# Mutating a nanobody against a Halieaceae Sel1 repeat protein

A surface that mixes hydrocarbon, charge and exposed backbone poses a chemical problem: a binder must cover the nonpolar patches without stripping polar groups of water and leaving them unpaired. Such a site lies on the helices and loops of the target considered here, a Sel1 repeat family protein from Halieaceae, possibly represented by a single domain. All structures and binding effects below are computed, and none is measured.

Target sequence: MKITTELSQGIRAFNKRHYEEAFRLLEPLAEAGELRAQLILARLYYAGNGVEKSDSRYHYWLQKSADSGDKSSRARVKKLHRQGKLS

Starting nanobody: EVQLQASGGGLVQAGGSLRLSCAASGSTSNIVYMAWYRQSPGKERELVAKSGSDNINYADSVKGRFTISNDAAKNTVDLQMNSLKPEDTAVYYCNAKVVRTVGGTVRVYDVWGQGTQVTVSS

The predicted pose of the binder on its target:
């Protein structure tokens, strides 16, 4: 499956540190279940890049990425759960 | 602007196999991912398998028995269903998540194919 123009543009914006643009392009795709977009949104909220930093929204998008089959996200969610940090 | 055509359902004995196929047409460059869902009597529609640009995901109940595959050039997704159980009996639906940008706003919406009955007899 080829990636869409919107996904490509959002990833490029993220890589160029144009974080507000990256969020605008990627949030609808992340809501729709696109894994790469979900991973990037998690990173944006973790660091407060282009959005206000939010641990709860970071955890939300990390969980969504795990549900979408990302092994690293699944492992990270398990670690956070053991530490009592999931909200 | 995206249309889906599904095929391949039918009646099969437990332990048997079926292959479902879904072809997308129209504005297919806007497809974010394609998926198969199913709905059993008295239950909500549930995800069976999802195939995107770089990931595949399966419901736990079908892992190891079902395989989703896609052909990006043809915009098709097939679901190979092996070791079928009576519990797999359902109407199966092909789905695409489609992106459209209008006036600078990115929107994503669902397109659904016609359901196809799969019946697994014991």
């Amino acid at each position: 499956m080829k990636i869409t123009t919107e996904l490509s543009q959002g990833i490029r914006a993220f890589n160029k540190r144009h974080y507000e643009e990256a969020f605008r392009l990627l949030e609808p795709l992340a809501e729709a279940g696109e894994l790469r977009a979900q991973l990037i949104l998690a990173r944006l909220y973790y660091a407060g890049n282009g959005v206000e930093k939010s641990d709860s929204r970071y955890h939300y998008w990390l969980q969504k990425s795990a549900d979408s089959g990302d092994k690293s996200s699944r492992a990270r969610v398990k670690k956070l759960h053991r530490q009592g940090k999931l909200s | 602007e995206v249309q889906l055509q599904a095929s391949g359902g039918g009646l099969v004995q437990a332990g048997g196999s079926l292959r479902l196929s879904c072809a997308a047409s129209g504005s297919t460059s806007n497809i974010v991912y394609m998926a198969w869902y199913r709905q059993s009597p008295g239950k909500e529609r549930e995800l069976v398998a999802k195939s995107g640009s770089d990931n595949i995901n399966y419901a736990d109940s079908v892992k190891g028995r079902f395989t989703i595959s896609n052909d990006a050039a043809k915009n098709t997704v097939d679901l190979q269903m092996n070791s079928l159980k009576p519990e797999d009996t359902a109407v199966y639906y092909c789905n695409a998540k489609v992106v459209r940008t209008v006036g600078g706003t990115v929107r994503v919406y669902d397109v659904w194919g016609q359901g196809t009955q799969v019946t697994v007899s014991s």

Numbering is sequential along each chain and follows no antibody scheme. Mutations are always in the binder, and each design is built from and compared with the best so far, called the reference.

## 1. N57P

In CDR2, N57 hydrogen-bonds to the backbone of target D67 and rests against target S68. Predicted affinity following N57P decreases sharply, and no reliable pose emerges. Proline lacks the side-chain amide and restricts the backbone, either of which could explain the loss. The starting design remains the reference.

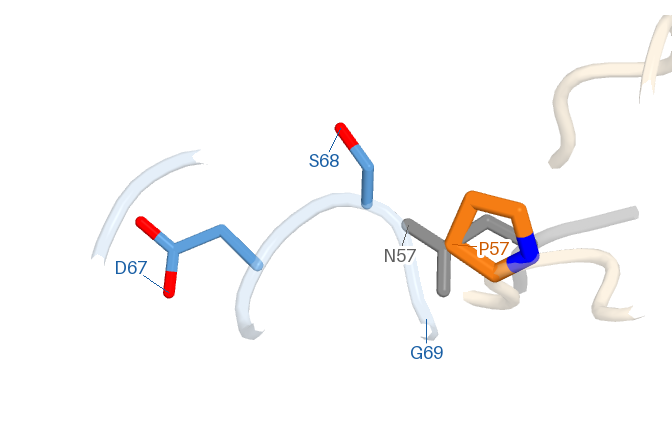
N57P overlaid on the reference pose near target D67, S68 and G69, with the old side chain gray, the new one orange and target residues blue. The close-ups each come from a single predicted structure, whose polar contacts are dashed; the description keeps to bonds found in a majority of the models.

## 2. T28I

T28, in CDR1, has no persistent contact with the target. The predicted effect of T28I on binding is neutral. Isoleucine also stays clear of the target, so its added hydrocarbon presumably has nothing to cover. Framework N70 loses its hydrogen bond to the backbone of target M1 without evident cost. The mutation is not retained.

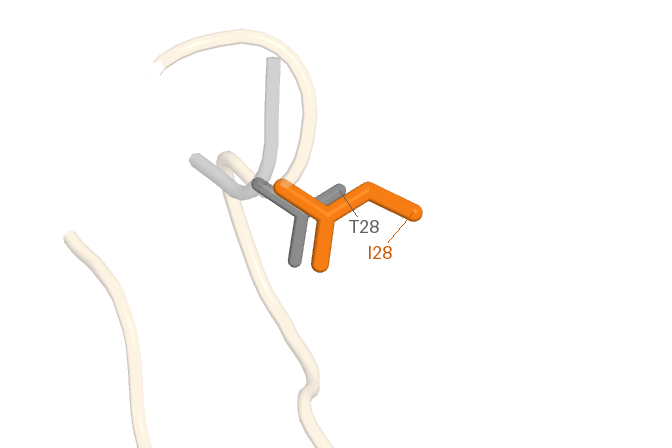
T28I, with no target residue near enough to be drawn.

## 3. S53D/N55G

In CDR2, S53 grazes target M1, I3, L7 and E34, while N55 lies against target L35 and hydrogen-bonds to the backbone of target S68. The modelled interface after S53D/N55G is plausibly far less stable, and the binder cannot be placed with confidence. A carboxylate near target E34 may be repelled, although the mutations cannot be separated here. Both are discarded.

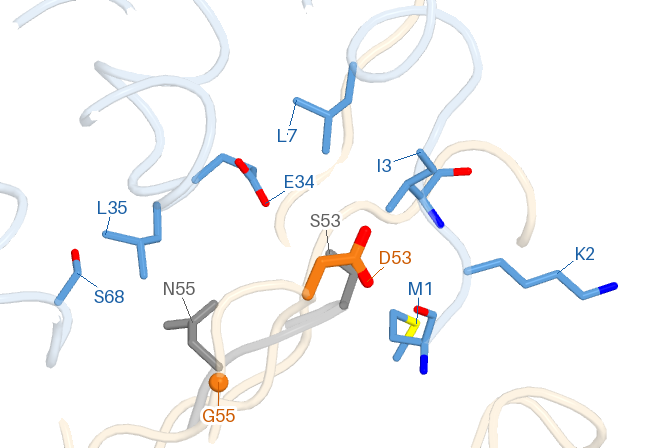
S53D/N55G overlaid on the reference pose near target M1, I3, L7, E34, L35 and S68.

## 4. S53W/K97W

This design combines a mutation at the lightly engaged S53 with one at CDR3 K97, which leans on target A32. The binder bearing S53W/K97W is predicted to stick much worse than the reference, with no dependable pose. Either rigid indole may be too large for its surroundings, and neither is kept.

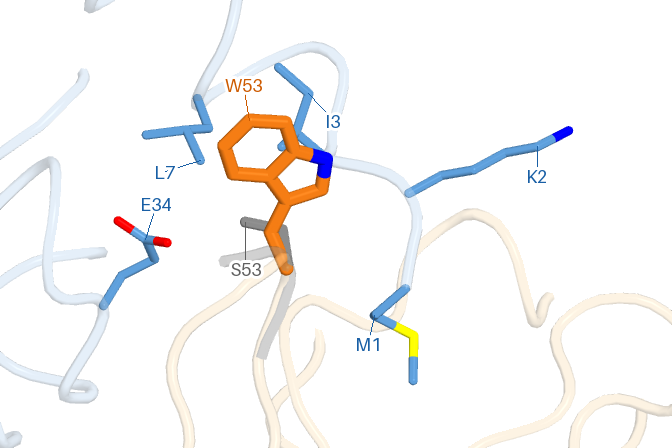
S53W overlaid on the reference pose near target M1, K2, I3, L7 and E34.

## 5. D54T/N55I

Binder D54 sits close to the like charge of target E34, and N55 engages target L35 and S68. For D54T/N55I, the prediction is a probable and severe impairment, leaving the pose unresolved. Removing the repulsion is evidently not enough. Adjacent β-branched residues may strain the loop, and the reference stands.

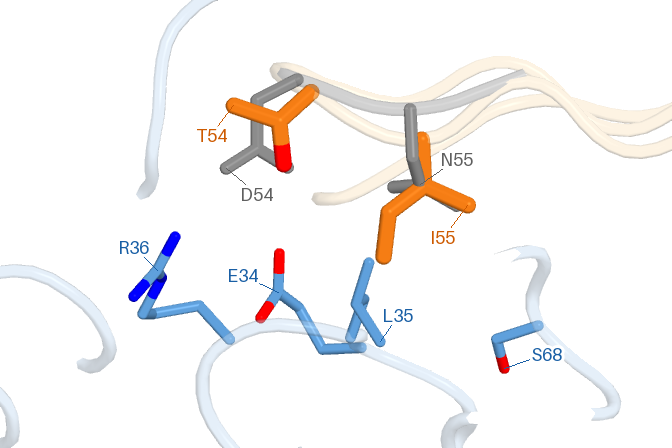
D54T/N55I overlaid on the reference pose near target E34, L35, R36 and S68.

## 6. V99Y/G104Q

In CDR3, V99 nestles against target T4, E6 and L29, and the backbone of G104 hydrogen-bonds to target R24. Computed affinity following V99Y/G104Q decreases steeply, and no convincing complex forms. Tyrosine may overfill the valine's space, or glutamine may disfavor a conformation open to glycine. The pair is dropped.

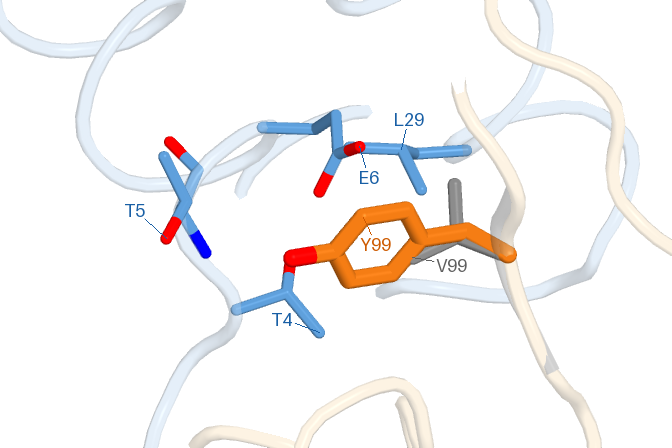
V99Y overlaid on the reference pose near target T4, T5, E6 and L29.

## 7. N30P/S53L

CDR1 N30 only brushes target T4, and S53 sits loosely beside target M1, I3, L7 and E34. The predicted effect of N30P/S53L is strongly detrimental, and the binder's placement becomes uncertain. Such faint original contacts do not explain the result; proline may distort CDR1, but leucine cannot be cleared. Neither is retained.

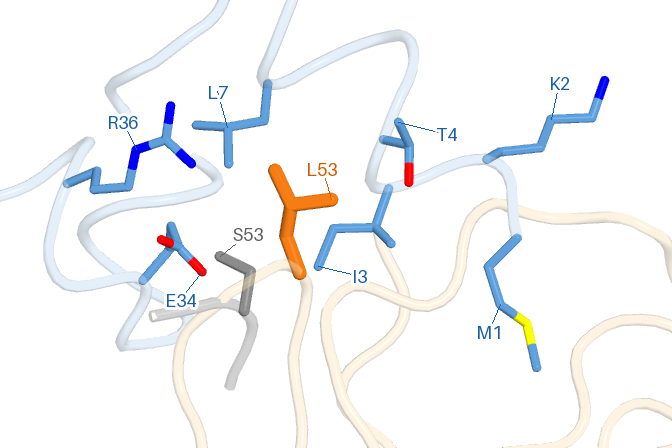
S53L beside target M1, I3, L7 and E34.

## 8. Y33D/N57M

CDR1 Y33 covers target A32 and G33 and hydrogen-bonds to the A32 backbone, while N57 bonds to the backbone of target D67. After Y33D/N57M the modelled interface is plausibly much less stable, with no trustworthy pose. Methionine cannot replace the amide's hydrogen bonding, and aspartate adds charge near an acidic loop, so either may contribute. The reference is unchanged.

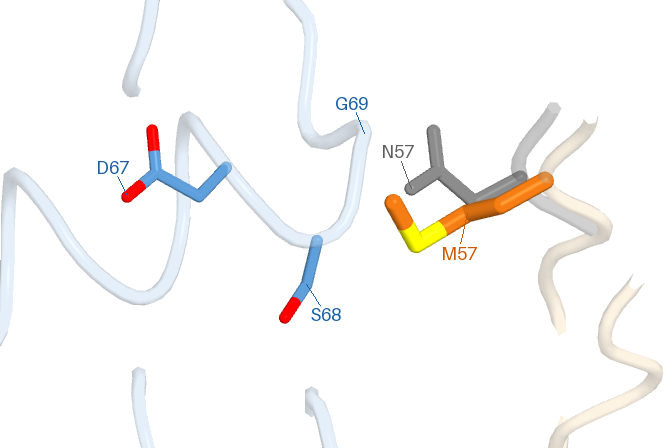
N57M beside target D67, S68 and G69.

## 9. D54L/N55Y

D54, near target E34, and N55, against target L35 and S68, change together again. The binder bearing D54L/N55Y is expected to stick far worse than the reference, and its position is poorly defined. As in design 5, a bulkier residue at 55 may crowd the loop, but its effect is not isolated. Both mutations are set aside.

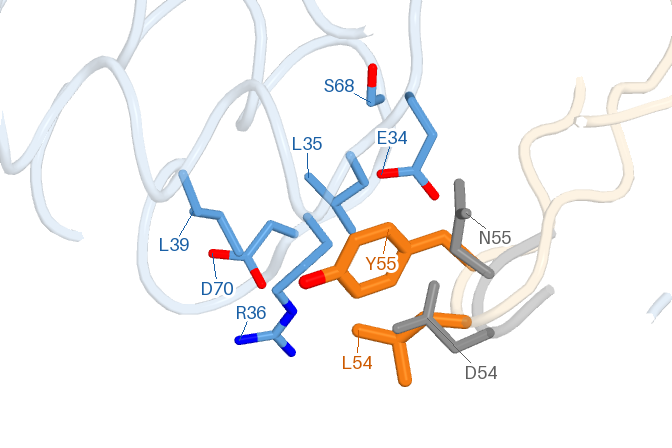
D54L/N55Y overlaid on the reference pose near target E34, L35, R36 and S68.

## 10. Y33S/S51H

Y33 engages target A32 and G33, whereas S51, in CDR2, makes no lasting contact. For Y33S/S51H, the prediction is a probable improvement.

S33 merely grazes target M1, while H51 packs against it. Binder S53 gains a hydrogen bond to target E34, and binder K50 loses its bond to the target G33 backbone. Removing one ring and adding another may let the binder settle differently, though neither mutation can be credited alone. This design becomes the reference.

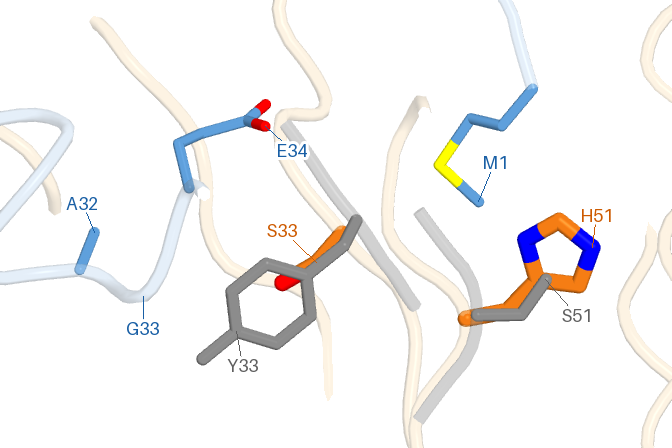
Y33S/S51H near target M1, A32, G33 and E34.

## 11. S53Y/D54Y

In the new reference, S53 contacts target I3 and bonds to target E34, while D54 now forms a salt bridge with target R36. Predicted affinity following S53Y/D54Y increases.

Y53 lies along target M1, K2 and I3, and Y54 reaches target L7 and I11 while remaining against R36. Framework A72 also regains contact with target M1. Burial of nonpolar surface plausibly outweighs the lost polar bonds, and an aromatic ring suits an arginine neighbor. Bulk alone seems insufficient, since earlier designs with tryptophan or leucine here fared badly, albeit alongside other mutations. Both tyrosines enter the reference.

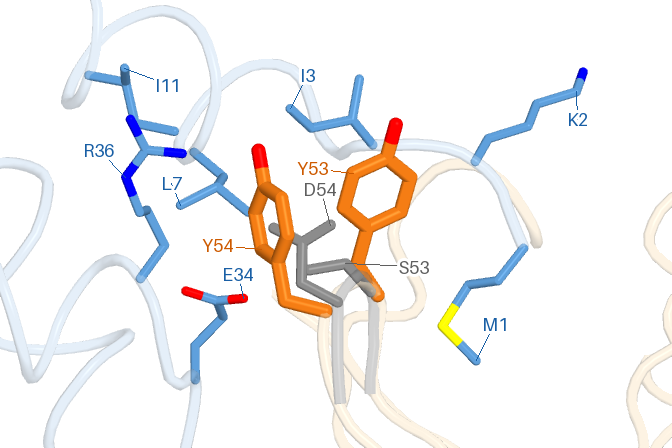
S53Y/D54Y near target M1, K2, I3, L7, I11, E34 and R36.

## 12. V32L

CDR1 V32 rests on target E34. The computed effect of V32L on binding is favorable. Leucine keeps that contact and extends to target L29, although binder V99 loses contact with target T4. The longer side chain probably closes a gap with leucine-to-leucine packing. This single mutation joins the reference.

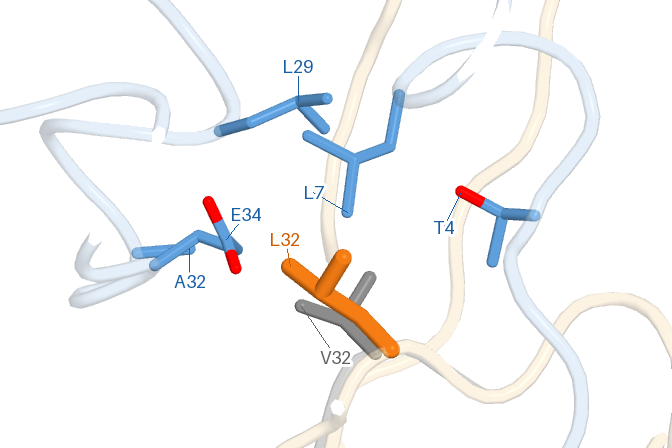
V32L near target T4, L7, L29, A32 and E34.

## 13. Y53T

Y53 spans target M1, K2 and I3. After Y53T the modelled interface is plausibly as stable as before.

Threonine contacts target I3 and L7, while binder Y54 loses target L7 and I11. Binder H51 returns to target M1, and binder N57 gains a bond to the target S68 backbone. These exchanges may cancel, suggesting that position 53 does not require a ring. The reference keeps Y53.

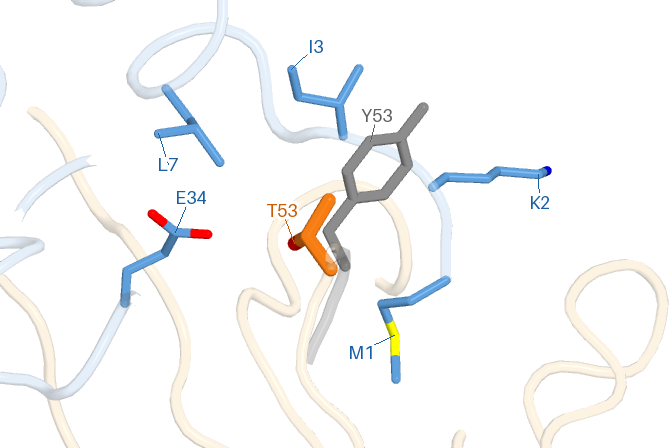
Y53T near target M1, K2, I3, L7 and E34.

## 14. N57Y/V108A

N57 bonds to the target D67 backbone, and CDR3 V108 sits against target A32. The binder bearing N57Y/V108A is predicted to stick worse than the reference. Y57 only skims target D67, S68 and G69, and A108 scarcely reaches target P28 and A32. The lost hydrogen bond and the looser packing may each contribute, and neither mutation is kept.

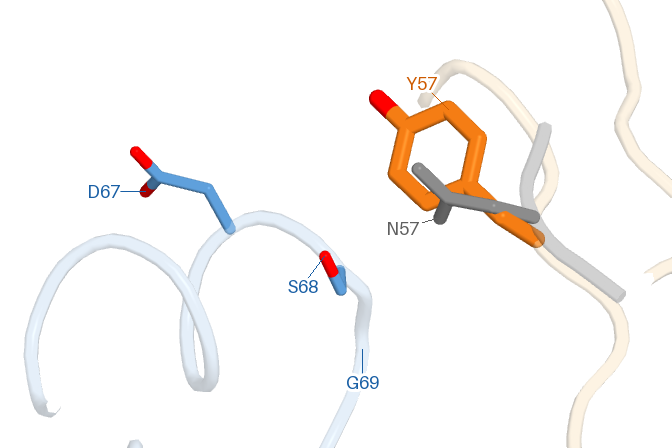
N57Y beside target D67, S68 and G69.

## 15. N55G

N55 still lies against target L35 and bonds to the target S68 backbone. For N55G, the prediction is a probable wash. Glycine loses the bond and retains only a slight touch on L35, so those contacts appear dispensable here. In hindsight, suspicion in design 3 falls on S53D, although the background differs. The reference keeps N55.

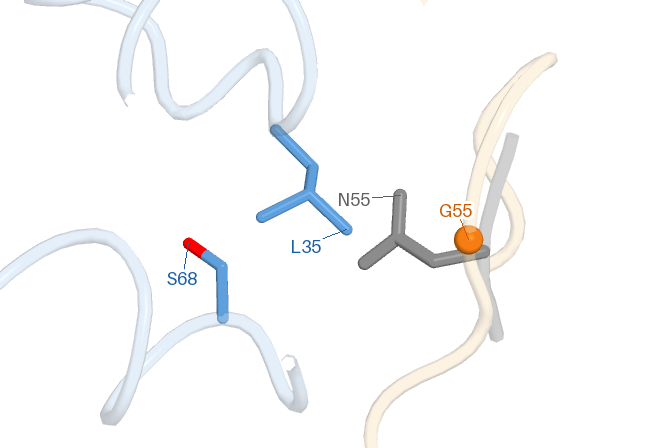
N55G beside target L35 and S68.

## 16. S29D/S33P

In CDR1, S29 and S33 have only glancing contact with target T4 and M1, respectively. Predicted affinity following S29D/S33P decreases greatly, and no credible pose is found. The original contacts offer no explanation, but proline may disturb the backbone where CDR1 joins the framework. Both mutations are discarded.

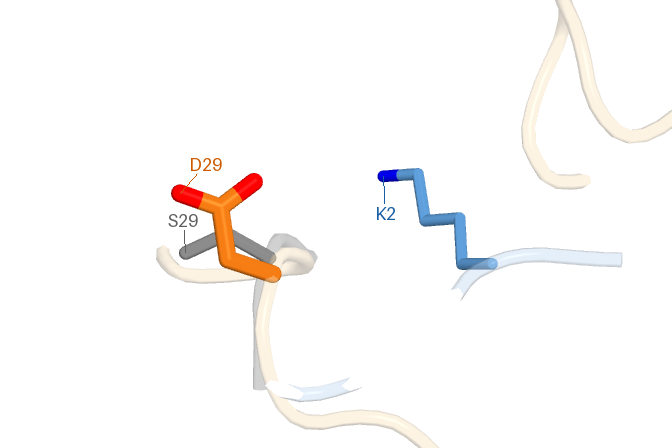
S29D beside target K2.

## 17. K50R

In the current reference, CDR2 K50 again hydrogen-bonds to the backbone of target G33. The predicted effect of K50R is neutral. Arginine preserves the charge but makes no sustained contact, which suggests that this bond contributes little. K50 stays.

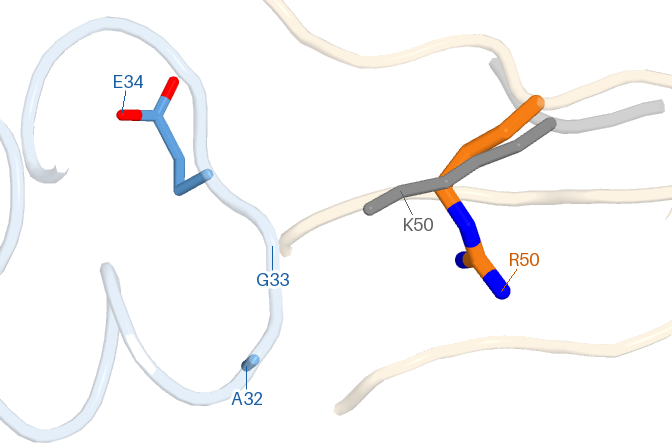
K50R near target A32, G33 and E34.

## 18. Y54L/N57H

Y54 covers target L7, I11 and R36, and N57 bonds to the target D67 backbone. After Y54L/N57H the modelled interface is plausibly less stable.

L54 holds only R36, and H57 just brushes D67. Binder Y53 shifts from target M1 toward L7, and binder H51 picks up M1. This repacking apparently fails to offset the shorter reach at 54, the missing bond at 57, or both. The reference stands.

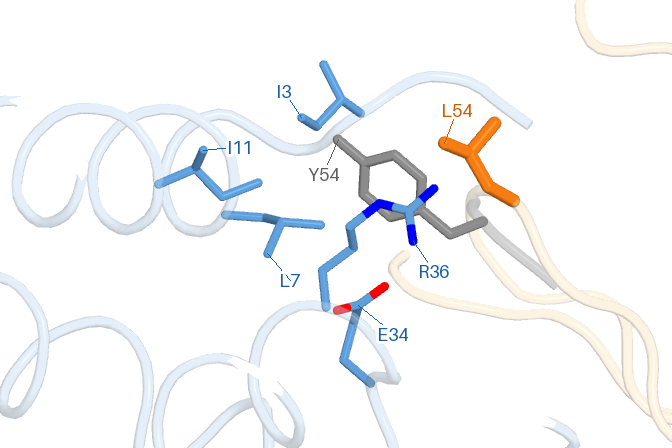
Y54L near target I3, L7, I11, E34 and R36.

## The final design and the preferences of the site

The best design overall is design 12, carrying V32L/Y33S/S51H/S53Y/D54Y. Its interface is modelled with confidence, and it is predicted to bind far better than the starting nanobody.

Final sequence: EVQLQASGGGLVQAGGSLRLSCAASGSTSNILSMAWYRQSPGKERELVAKHGYYNINYADSVKGRFTISNDAAKNTVDLQMNSLKPEDTAVYYCNAKVVRTVGGTVRVYDVWGQGTQVTVSS

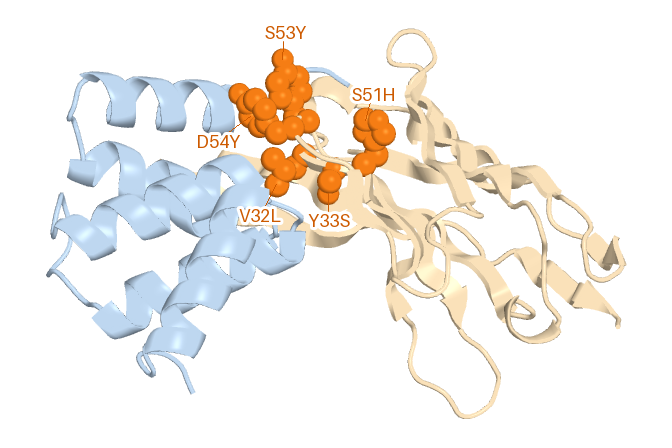
The final complex, with the target pale blue, the binder pale orange and side chains that differ from the start as orange spheres.

The predictions favor nonpolar coverage of the target's N-terminal region and nearby helices. In the binder, this means leucine at 32 to reach target L29, tyrosine at 54 across target L7, I11 and R36, and tyrosine or threonine at 53 against target I3. S33 and H51 are supported only as a pair. Binder M34 and N70 hold target M1, while the unchanged CDR3 supplies compact valines at 99, 106 and 108, packing from K97, and hydrogen bonds from T101 to target E6 and from G104 to target R24.

Among the polar contacts, the predictions most clearly favor asparagine at binder position 57, bonded to the target D67 backbone. Every design replacing it fares worse, although only proline is tested alone. The bonds from binder K50 and N55 appear optional.

The predictions disfavor proline at binder position 57 and, on the weaker evidence of paired mutations, proline in CDR1, aspartate at 33 or 53, and larger side chains at 55, 97, 99 or 104.